# Minibinder changes against a type I restriction modification specificity protein

The target was a bacterial type I restriction modification DNA specificity domain-containing protein.

Target sequence: MGQYKETESEFQGEGVAFEKGDILFGKLRPYLAKAWLADFSGEAIGDFFVMRPSVDIDGRFTVYQILNKGFISIVDGSTFGAKMPRVSWDFMANLCLPTPSIDDQTAIATFLDQKTAKIDELTQKIQSQIATLKEYRQALISNVVTGKVDVKEEQP

Starting minibinder: MPFDPDAALEKLTPENQALFVQFWYEEYAEMVALSDDGEVPLSDDVRAGLEEVKELARKYGIELR

This is the structural model for those sequences.
């Protein structure tokens, strides 16, 4: 199934080192589905696993699998600590992910990149429209308060 | 598949075995659906993977949803 290595560094209570191409997964509150493919090298501060794909693995494909609701449900069901649930590396190390051929992984990941880019574009437009409507609502309130629109005034 | 899924499953509780096999089934079924719908041209590997998961479910007595 999947071929991944956890990368850890011996920092003095600081972050975990990662490289470009590594996959970061938040082990605290896994239902938050915090996963991403690193596009630079650096340190991740916080509760993250750093997973390094082998040559047979398209990291984009793996990130989509990890963000999958089914995967998150499995990981979330494995946690301990009611207020601050964390997934253990021992549990993660025993997980296997579906691994079709690298060509299939790349085709699926490319398709999903295109579809998510479209959704992100639409989401941005909707968010912009919401912001505009909020400004308009605020302007209407301001005009009413300052008397630019006919409203009942408090009279003696 | 490059790993031995039986070796991975044998280390798990029956509850976790069922969760993993169900997850694998859903993942491969979605890939097959993408291929069958013409969304992504995929190889026979995805359908072969789906059949392997069905075989694992039968072997471990897991009812797939």
């Amino acid at each position: 199934m999947g071929q991944y290595k956890e990368t850890e560094s011996e920092f003095q209570g600081e972050g975990v080192a990662f490289e470009k191409g590594d996959i970061l997964f938040g082990k605290l509150r896994p239902y938050l589905a915090k996963a991403w493919l690193a596009d630079f090298s650096g340190e991740a501060i916080g509760d993250f696993f750093v997973m390094r794909p082998s040559v047979d693995i398209d990291g984009r494909f793996t990130v989509y699998q990890i963000l999958n609701k089914g995967f998150i449900s499995i990981v979330d069901g494995s946690t301990f600590g009611a207020k601050m649930p964390r997934v253990s590396w021992d549990f993660m190390a025993n997980l296997c992910l579906p691994t079709p051929s690298i060509d299939d992984q790349t085709a699926i990941a490319t398709f999903l990149d295109q579809k998510t880019a479209k959704i992100d574009e639409l989401t941005q437009k909707i968010q912009s429209q919401i912001a505009t409507l909020k400004e308009y609502r605020q302007a209407l309130i301001s005009n009413v308060v300052t008397g630019k629109v006919d409203v009942k005034e408090e009279q003696p | 598949m490059p790993f031995d899924p039986d070796a991975a499953l044998e280390k798990l509780t029956p509850e976790n075995q069922a969760l993993f096999v169900q997850f694998w089934y859903e993942e491969y079924a979605e890939m097959v659906a993408l291929s069958d719908d013409g969304e992504v041209p995929l190889s026979d590997d995805v359908r072969a993977g789906l059949e392997e998961v069905k075989e694992l479910a039968r072997k471990y007595g897991i009812e797939l949803r």

All structures and binding outcomes described here were computed, and none was measured.

## Round 1: V40A/D45N

V40A/D45N scored far below the starting design. The binder's loop residue V40 had rested against target A107 and F111, while D45, in its third helix, sat near the similarly charged target D104. Alanine shrank a hydrophobic side chain and asparagine removed a charge. Lost packing was a plausible cause, but the variant could not be placed reliably on the target, and neither change was tested alone.

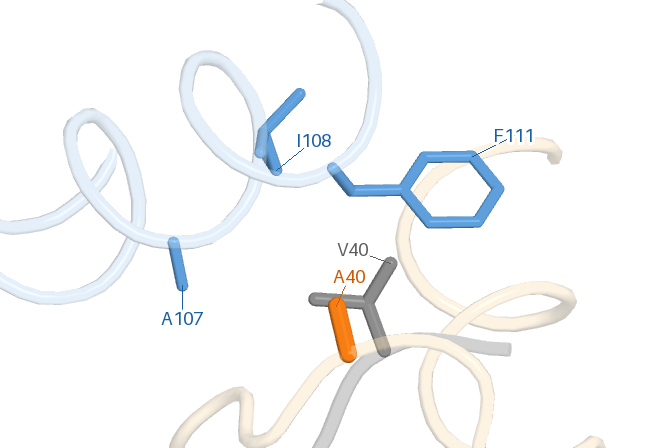
Binder change V40A, with the old side chain in gray, the new one in orange, and target A107, I108 and F111 in blue. Throughout, dashed lines are the polar contacts of just the one model drawn; some don't hold up in repeat predictions, and the text doesn't count them.

## Round 2: L19A/E27Q

L19A/E27Q was predicted to strengthen binding and became the running best. In the binder's second helix, A19 still reached target I74 despite its smaller size. Q27 stayed against target P98 but lost the glutamate's hydrogen bond to target N68, while binder Y28 gained one to the backbone of target T99. The helix may have settled more favorably, though neither change could be credited separately.

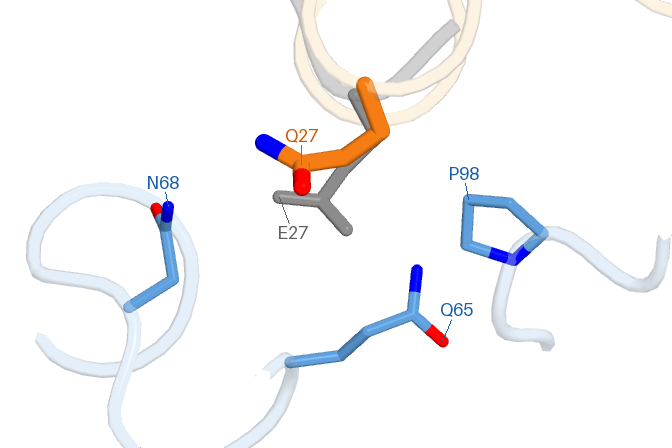
Binder change E27Q beside target Q65, N68 and P98.

## Round 3: K11L/A19L/F20P/P41F

K11L/A19L/F20P/P41F scored far below the running best. Beforehand, binder K11 had met target N94, A19 had met target I74, and P41 had grazed target A107. Binder F20 had nestled among target I74, F91 and L95. The variant yielded no dependable model of the complex. F20P was the likeliest culprit, since proline lacks the backbone amide hydrogen that helps hold a helix together.

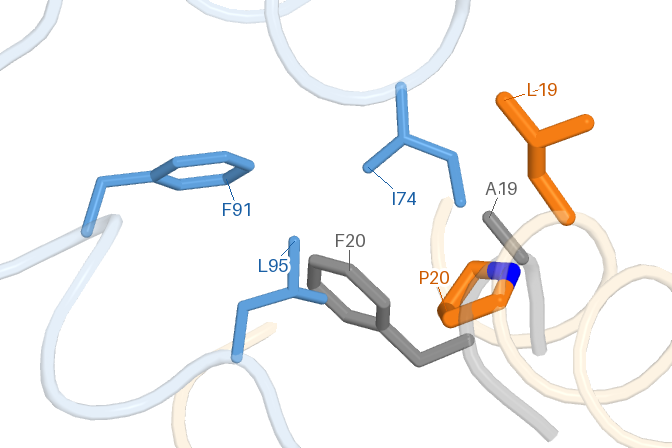
Binder changes F20P and A19L with target I74, F91 and L95.

## Round 4: A19S/D45H

A19S/D45H left predicted binding about the same and was not kept. Binder S19 touched target I74 as alanine had. Binder H45 removed the acid near target D104 and only brushed that residue and target S101. Binder Y28 also lost its hydrogen bond to target T99, so any relief from charge repulsion may have been small or offset.

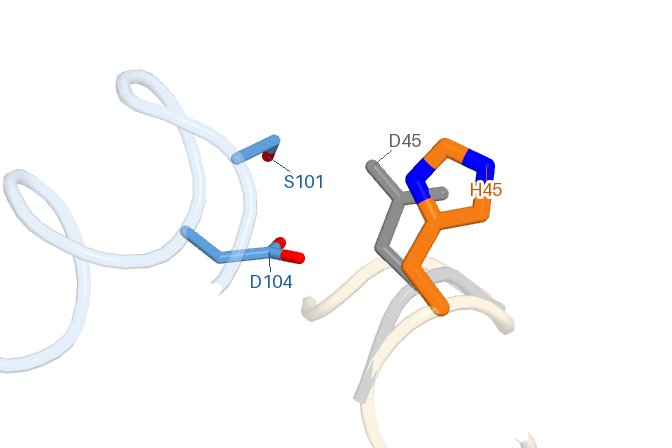
Binder change D45H near target S101 and D104.

## Round 5: N16L/V40Y

N16L/V40Y was predicted to weaken binding and was set aside. In the binder's second helix, position 16 exchanged a faint contact with target F91 for one with target I74. Y40 still lay against target A107 and F111, but its binder neighbor E39 lost contact with F111. The larger ring may have disturbed the fit of this loop.

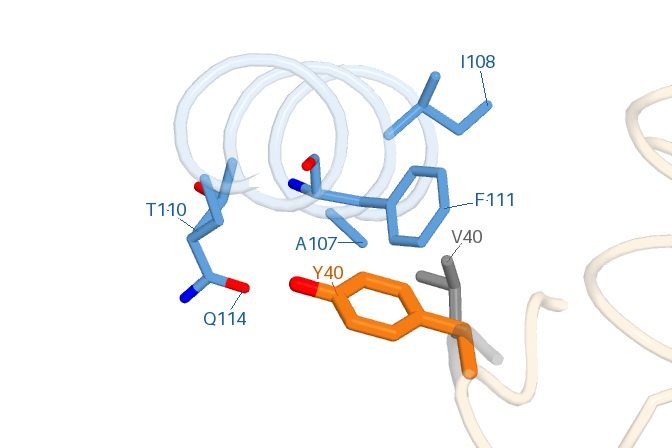
Binder change V40Y with target A107, I108, T110, F111 and Q114.

## Round 6: W24Q/Q27Y

With W24Q/Q27Y, the design scored far below the running best. W24, in the binder's second helix, had covered target C96 and P98 and hydrogen-bonded to the C96 backbone. Binder Q27 had also leaned on target P98. No reliable bound arrangement emerged afterward. Glutamine can donate a hydrogen bond but lacks tryptophan's broad nonpolar face, a plausible reason for the drop, although crowding by the new tyrosine could also have contributed.

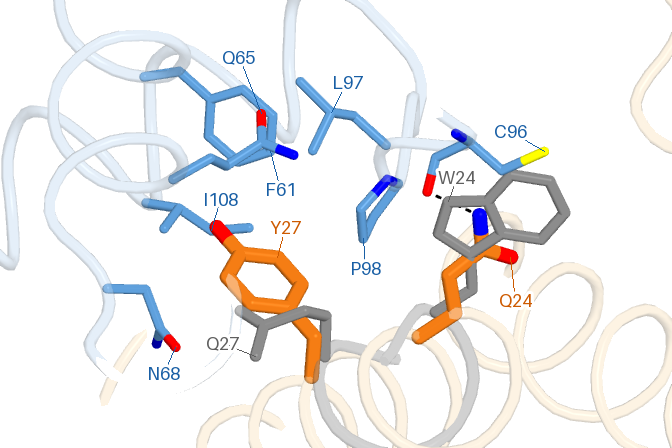
Binder changes W24Q and Q27Y with target residues including N68, C96 and P98.

## Round 7: M1K/D45Y

M1K/D45Y was predicted to weaken binding greatly. The binder's terminal M1 had only skimmed target D56, and its D45 had sat near the negative charge of target D104. The variant's position on the target was uncertain, and those earlier contacts did not explain so large a loss.

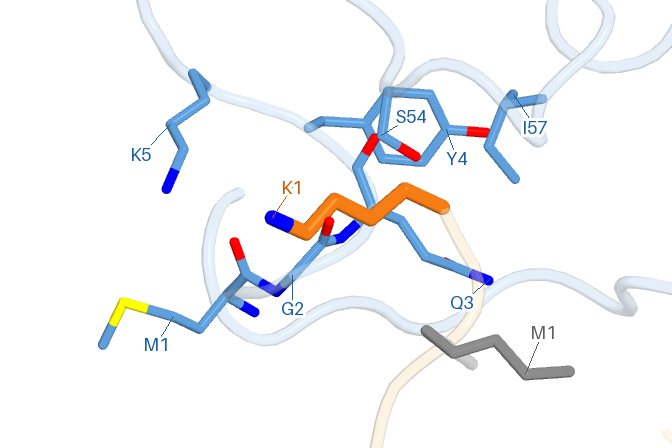
Binder change M1K, with the variant laid onto the earlier design's pose, near target residues including Q3, Y4, S54 and I57.

## Round 8: F3D/F23K

The pair F3D/F23K scored far below the running best. F3, in the binder's opening loop, had contacted target Q3 and C96. F23, in its second helix, had lain across target N68, G70, F71 and I74. The new complex could not be modelled with confidence. Both changes put charges where aromatic rings had been, and stripping water from those charges would probably have been costly.

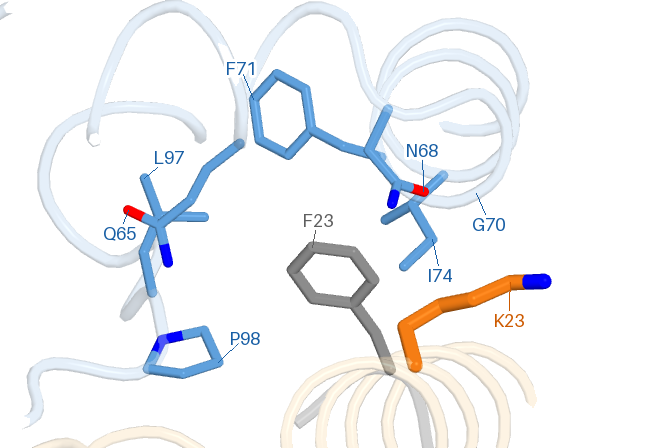
Binder change F23K among target residues including N68, G70, F71 and I74.

## Round 9: A19K/F20M

A19K/F20M scored far above the running best and replaced it. Binder K19 maintained contact with target I74, plausibly through the nonpolar stem of lysine. M20 retained target I74 and L95 but gave up F91. Elsewhere, binder F23 left target I74, binder Q27 gained a hydrogen bond to target Q65, and binder D45 gained one to the backbone of target S101. Flexible methionine may have let the helix seat better than a rigid ring did, but its effect was not separated from the lysine's.

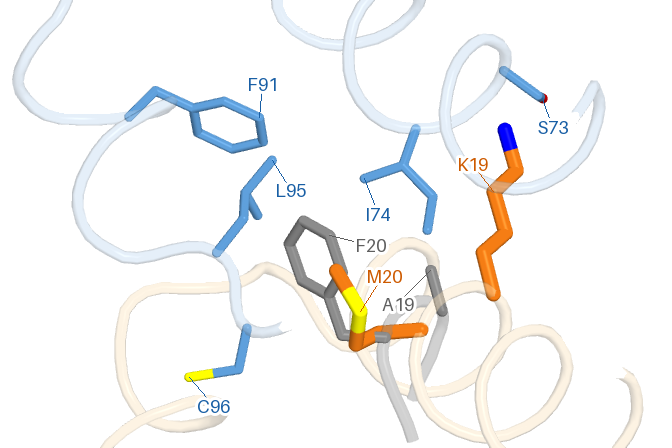
Binder changes F20M and A19K with target S73, I74, F91, L95 and C96.

## Round 10: D4R/A8T

D4R/A8T scored level with the running best and was not carried forward. In the binder's first helix, A8 had touched target C96. T8 instead hydrogen-bonded to the backbone of target N94 and C96 and rested against N94 and L95. Binder R4 grazed target C96, where D4 had made no lasting contact, and binder F3 gained target L97 and P98. Losses may have cancelled these gains, as binder F23 left target P98 and binder Q27 parted from target Q65.

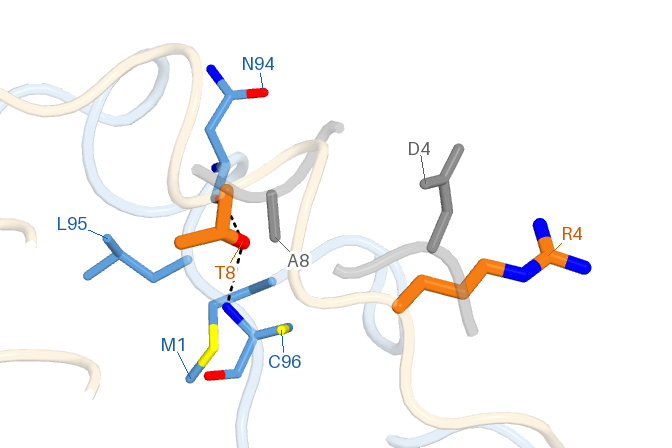
Binder changes A8T and D4R beside target M1, N94, L95 and C96.

## Round 11: M1S/A8T/N16E/R65Q

M1S/A8T/N16E/R65Q was predicted to strengthen binding, making it the new running best. Binder T8 again hydrogen-bonded to the backbone of target N94 and C96 and touched L95. E16 settled against target F91, whereas N16 had only brushed target I74 and F91. S1 lost methionine's backbone hydrogen bond to target T99, and binder position 65 had no stable contact before or after.

The gain came even though binder M20 left target L95, binder F23 left target P98, and binder Q27 lost its hydrogen bond to target Q65. Threonine's hydroxyl suited the exposed target backbone, but the same bonds had brought no net gain in round 10, so A8T could not take sole credit.

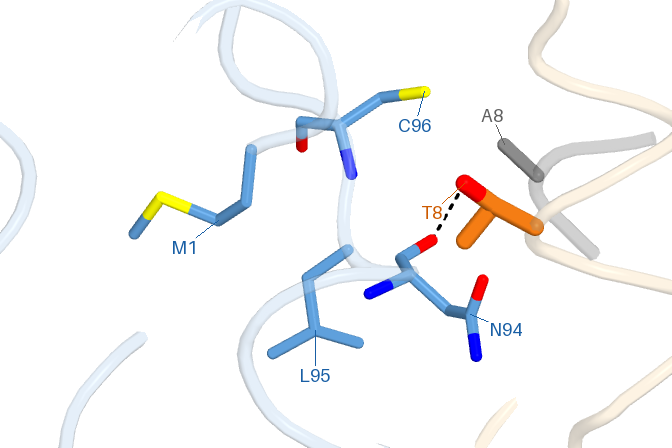
Binder change A8T with target M1, N94, L95 and C96.

## Round 12: Y28F/D45E

Predicted binding was essentially unchanged by Y28F/D45E, so the running best stood. Without the hydroxyl, binder F28 lost the hydrogen bond to target T99 but kept its ring on target P98. Binder D45 had touched target P100, while the longer E45 reached target S101 and bonded to its backbone, still close to the charge of target D104. The new bond may have balanced the lost one, or neither mattered much.

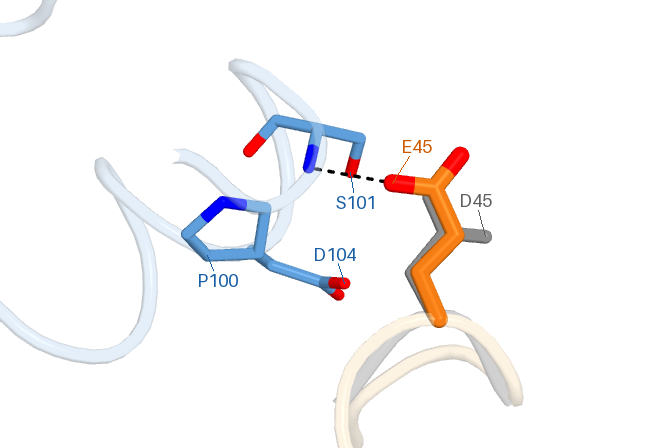
Binder change D45E near target P100, S101 and D104.

## Round 13: A18V/Y28F

A18V/Y28F scored about the same as the running best and was not adopted. Position 18, in the binder's second helix, made no lasting target contact with either side chain. Binder F28 again kept target P98 and lost the bond to target T99. With no replacement bond this time, the result suggested that the tyrosine hydroxyl was dispensable.

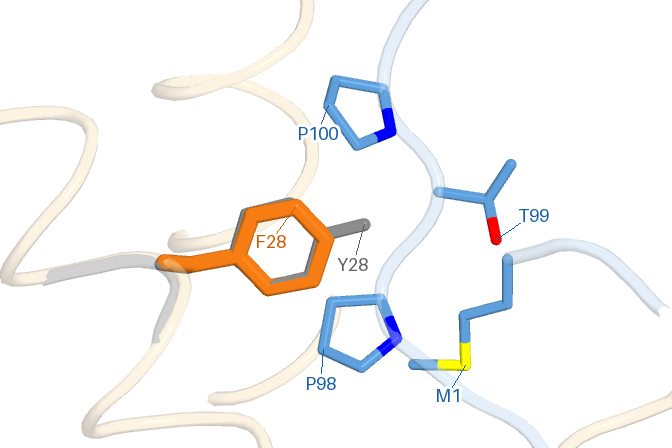
Binder change Y28F with target M1, P98, T99 and P100.

## Round 14: E26D/G49L

E26D/G49L made no clear difference to predicted binding, and the running best remained. Neither acid at binder position 26 engaged the target. In the binder's third helix, L49 reached target P100, which glycine had not. Binder F23 regained target P98, binder Q27 bonded again to target Q65, and binder V46 met target D104. The contacts did not explain why these additions brought no benefit.

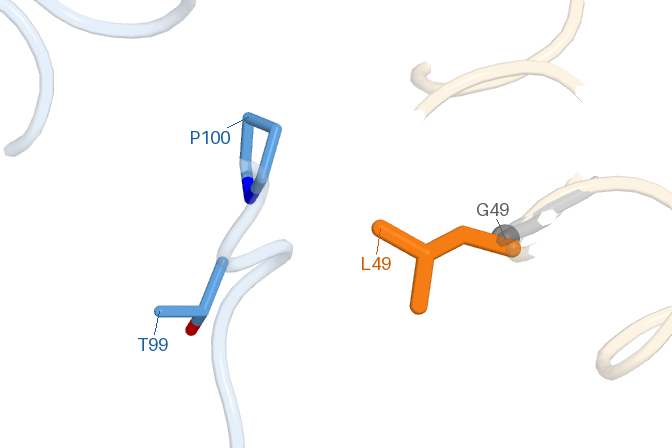
Binder change G49L beside target T99 and P100.

## Round 15: D4K/E16D/K19R/M31S

D4K/E16D/K19R/M31S scored below the running best. M31, in the binder's second helix, had spanned target F61, P100 and I108, whereas small, polar S31 scarcely reached I108. The shorter D16 lost target F91. Binder K4 still grazed target C96, and R19 still met target I74. Binder M20 regained target L95 while binder F23 lost target G70. Reduced packing at binder positions 31 and 16 was the likeliest explanation.

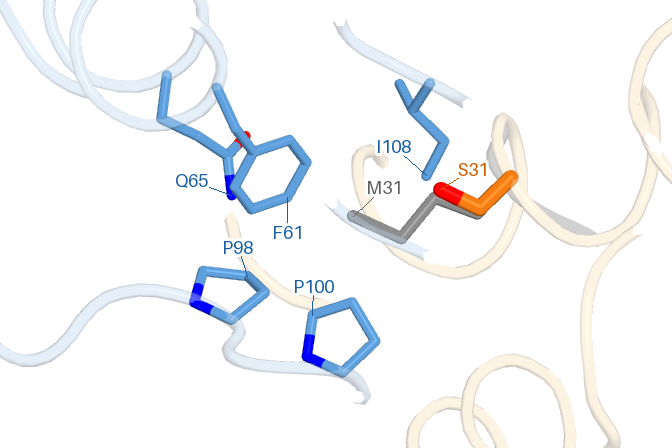
Binder change M31S with target F61, Q65, P98, P100 and I108.

## Round 16: E39I/D45E

E39I/D45E scored on a par with the running best and was not retained. In the binder's loop, I39 lay against target F111 just as glutamate had, suggesting that a fully hydrophobic side chain added little there. Binder E45 again traded target P100 for contact and a backbone hydrogen bond with target S101, while binder Y28 lost its bond to target T99.

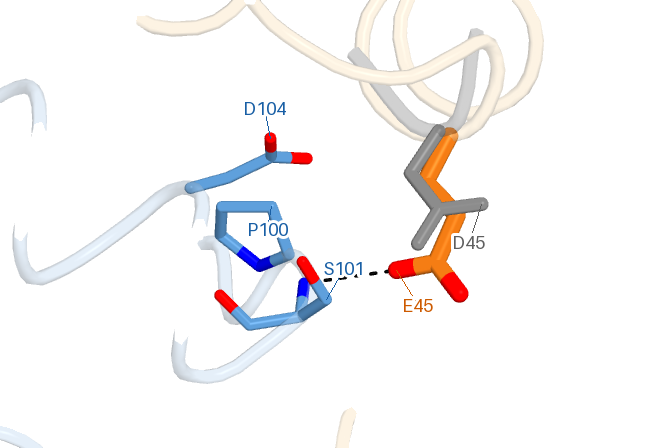
Binder change D45E alongside target P100, S101 and D104.

## Round 17: Y28L/M31R

Y28L/M31R was predicted to weaken binding sharply. Binder Y28 had engaged target P98 and T99, and M31 had covered target F61, P100 and I108. The variant docked differently, with L28 against target F11 and I45 and R31 near the positive charge of target R86. A charged arginine probably suited the original hydrophobic patch poorly, though losing the aromatic ring may also have mattered.

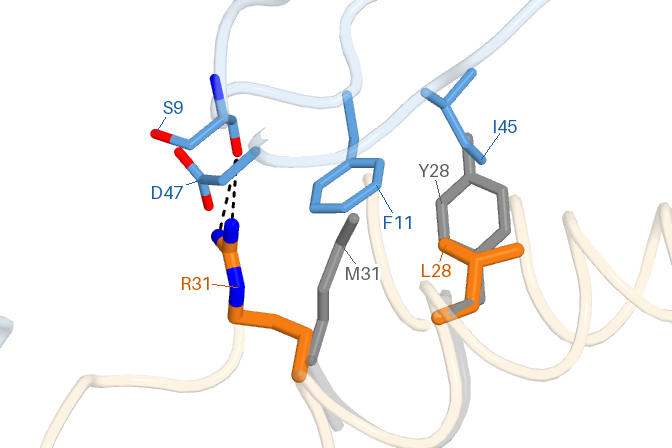
Binder changes M31R and Y28L, with the old binder laid onto the new pose, near target S9, F11, I45 and D47.

## The final design

The overall best was the design from round 11, which scored far above the start and had a confidently predicted interface. It carried M1S/A8T/N16E/A19K/F20M/E27Q/R65Q from rounds 2, 9 and 11, with binder position 19 having passed from leucine through alanine to lysine.

Final sequence: SPFDPDATLEKLTPEEQAKMVQFWYEQYAEMVALSDDGEVPLSDDVRAGLEEVKELARKYGIELQ

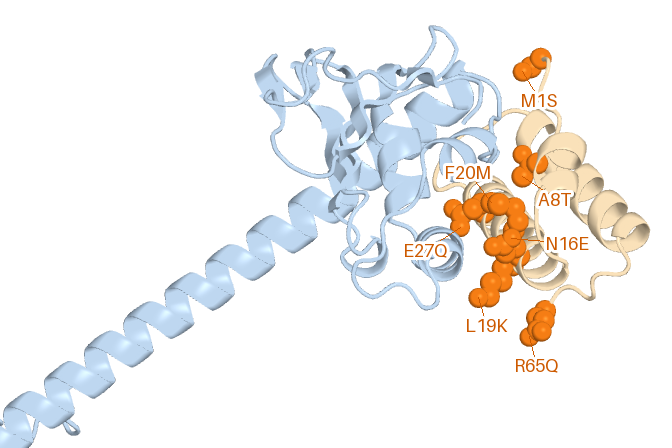
The whole final complex, with the target in pale blue, the binder in pale orange, and side chains that differ from the start as orange spheres.

## What this target wants from a binder

The predictions favored an intact second helix presenting large, mostly nonpolar side chains. Binder F23 covered the region around target F71, W24 combined packing with a backbone hydrogen bond at target C96, an aromatic ring at 28 met target P98, and M31 spanned target F61, P100 and I108. Tyrosine and phenylalanine served about equally at 28. Beside target I74, the binder pair K19 and M20 brought the largest predicted gain.

Around this core, the favored design had binder T8 bonding to the backbone of target N94 and C96, E16 against target F91, and neutral Q27 against target P98. In the binder's loop, compact V40 fitted target A107 and F111, while L42 and S43, which were never varied, engaged target D104.

The predictions disfavored variants with proline in the second helix, charged or small polar residues replacing binder F3, F23 or M31, glutamine replacing W24, or a much smaller or larger residue at 40. Because changes always came in groups, these preferences remained inferences. Extra contacts at the edges often left predicted binding unchanged, so preserving the nonpolar core appeared to matter more than adding to its rim.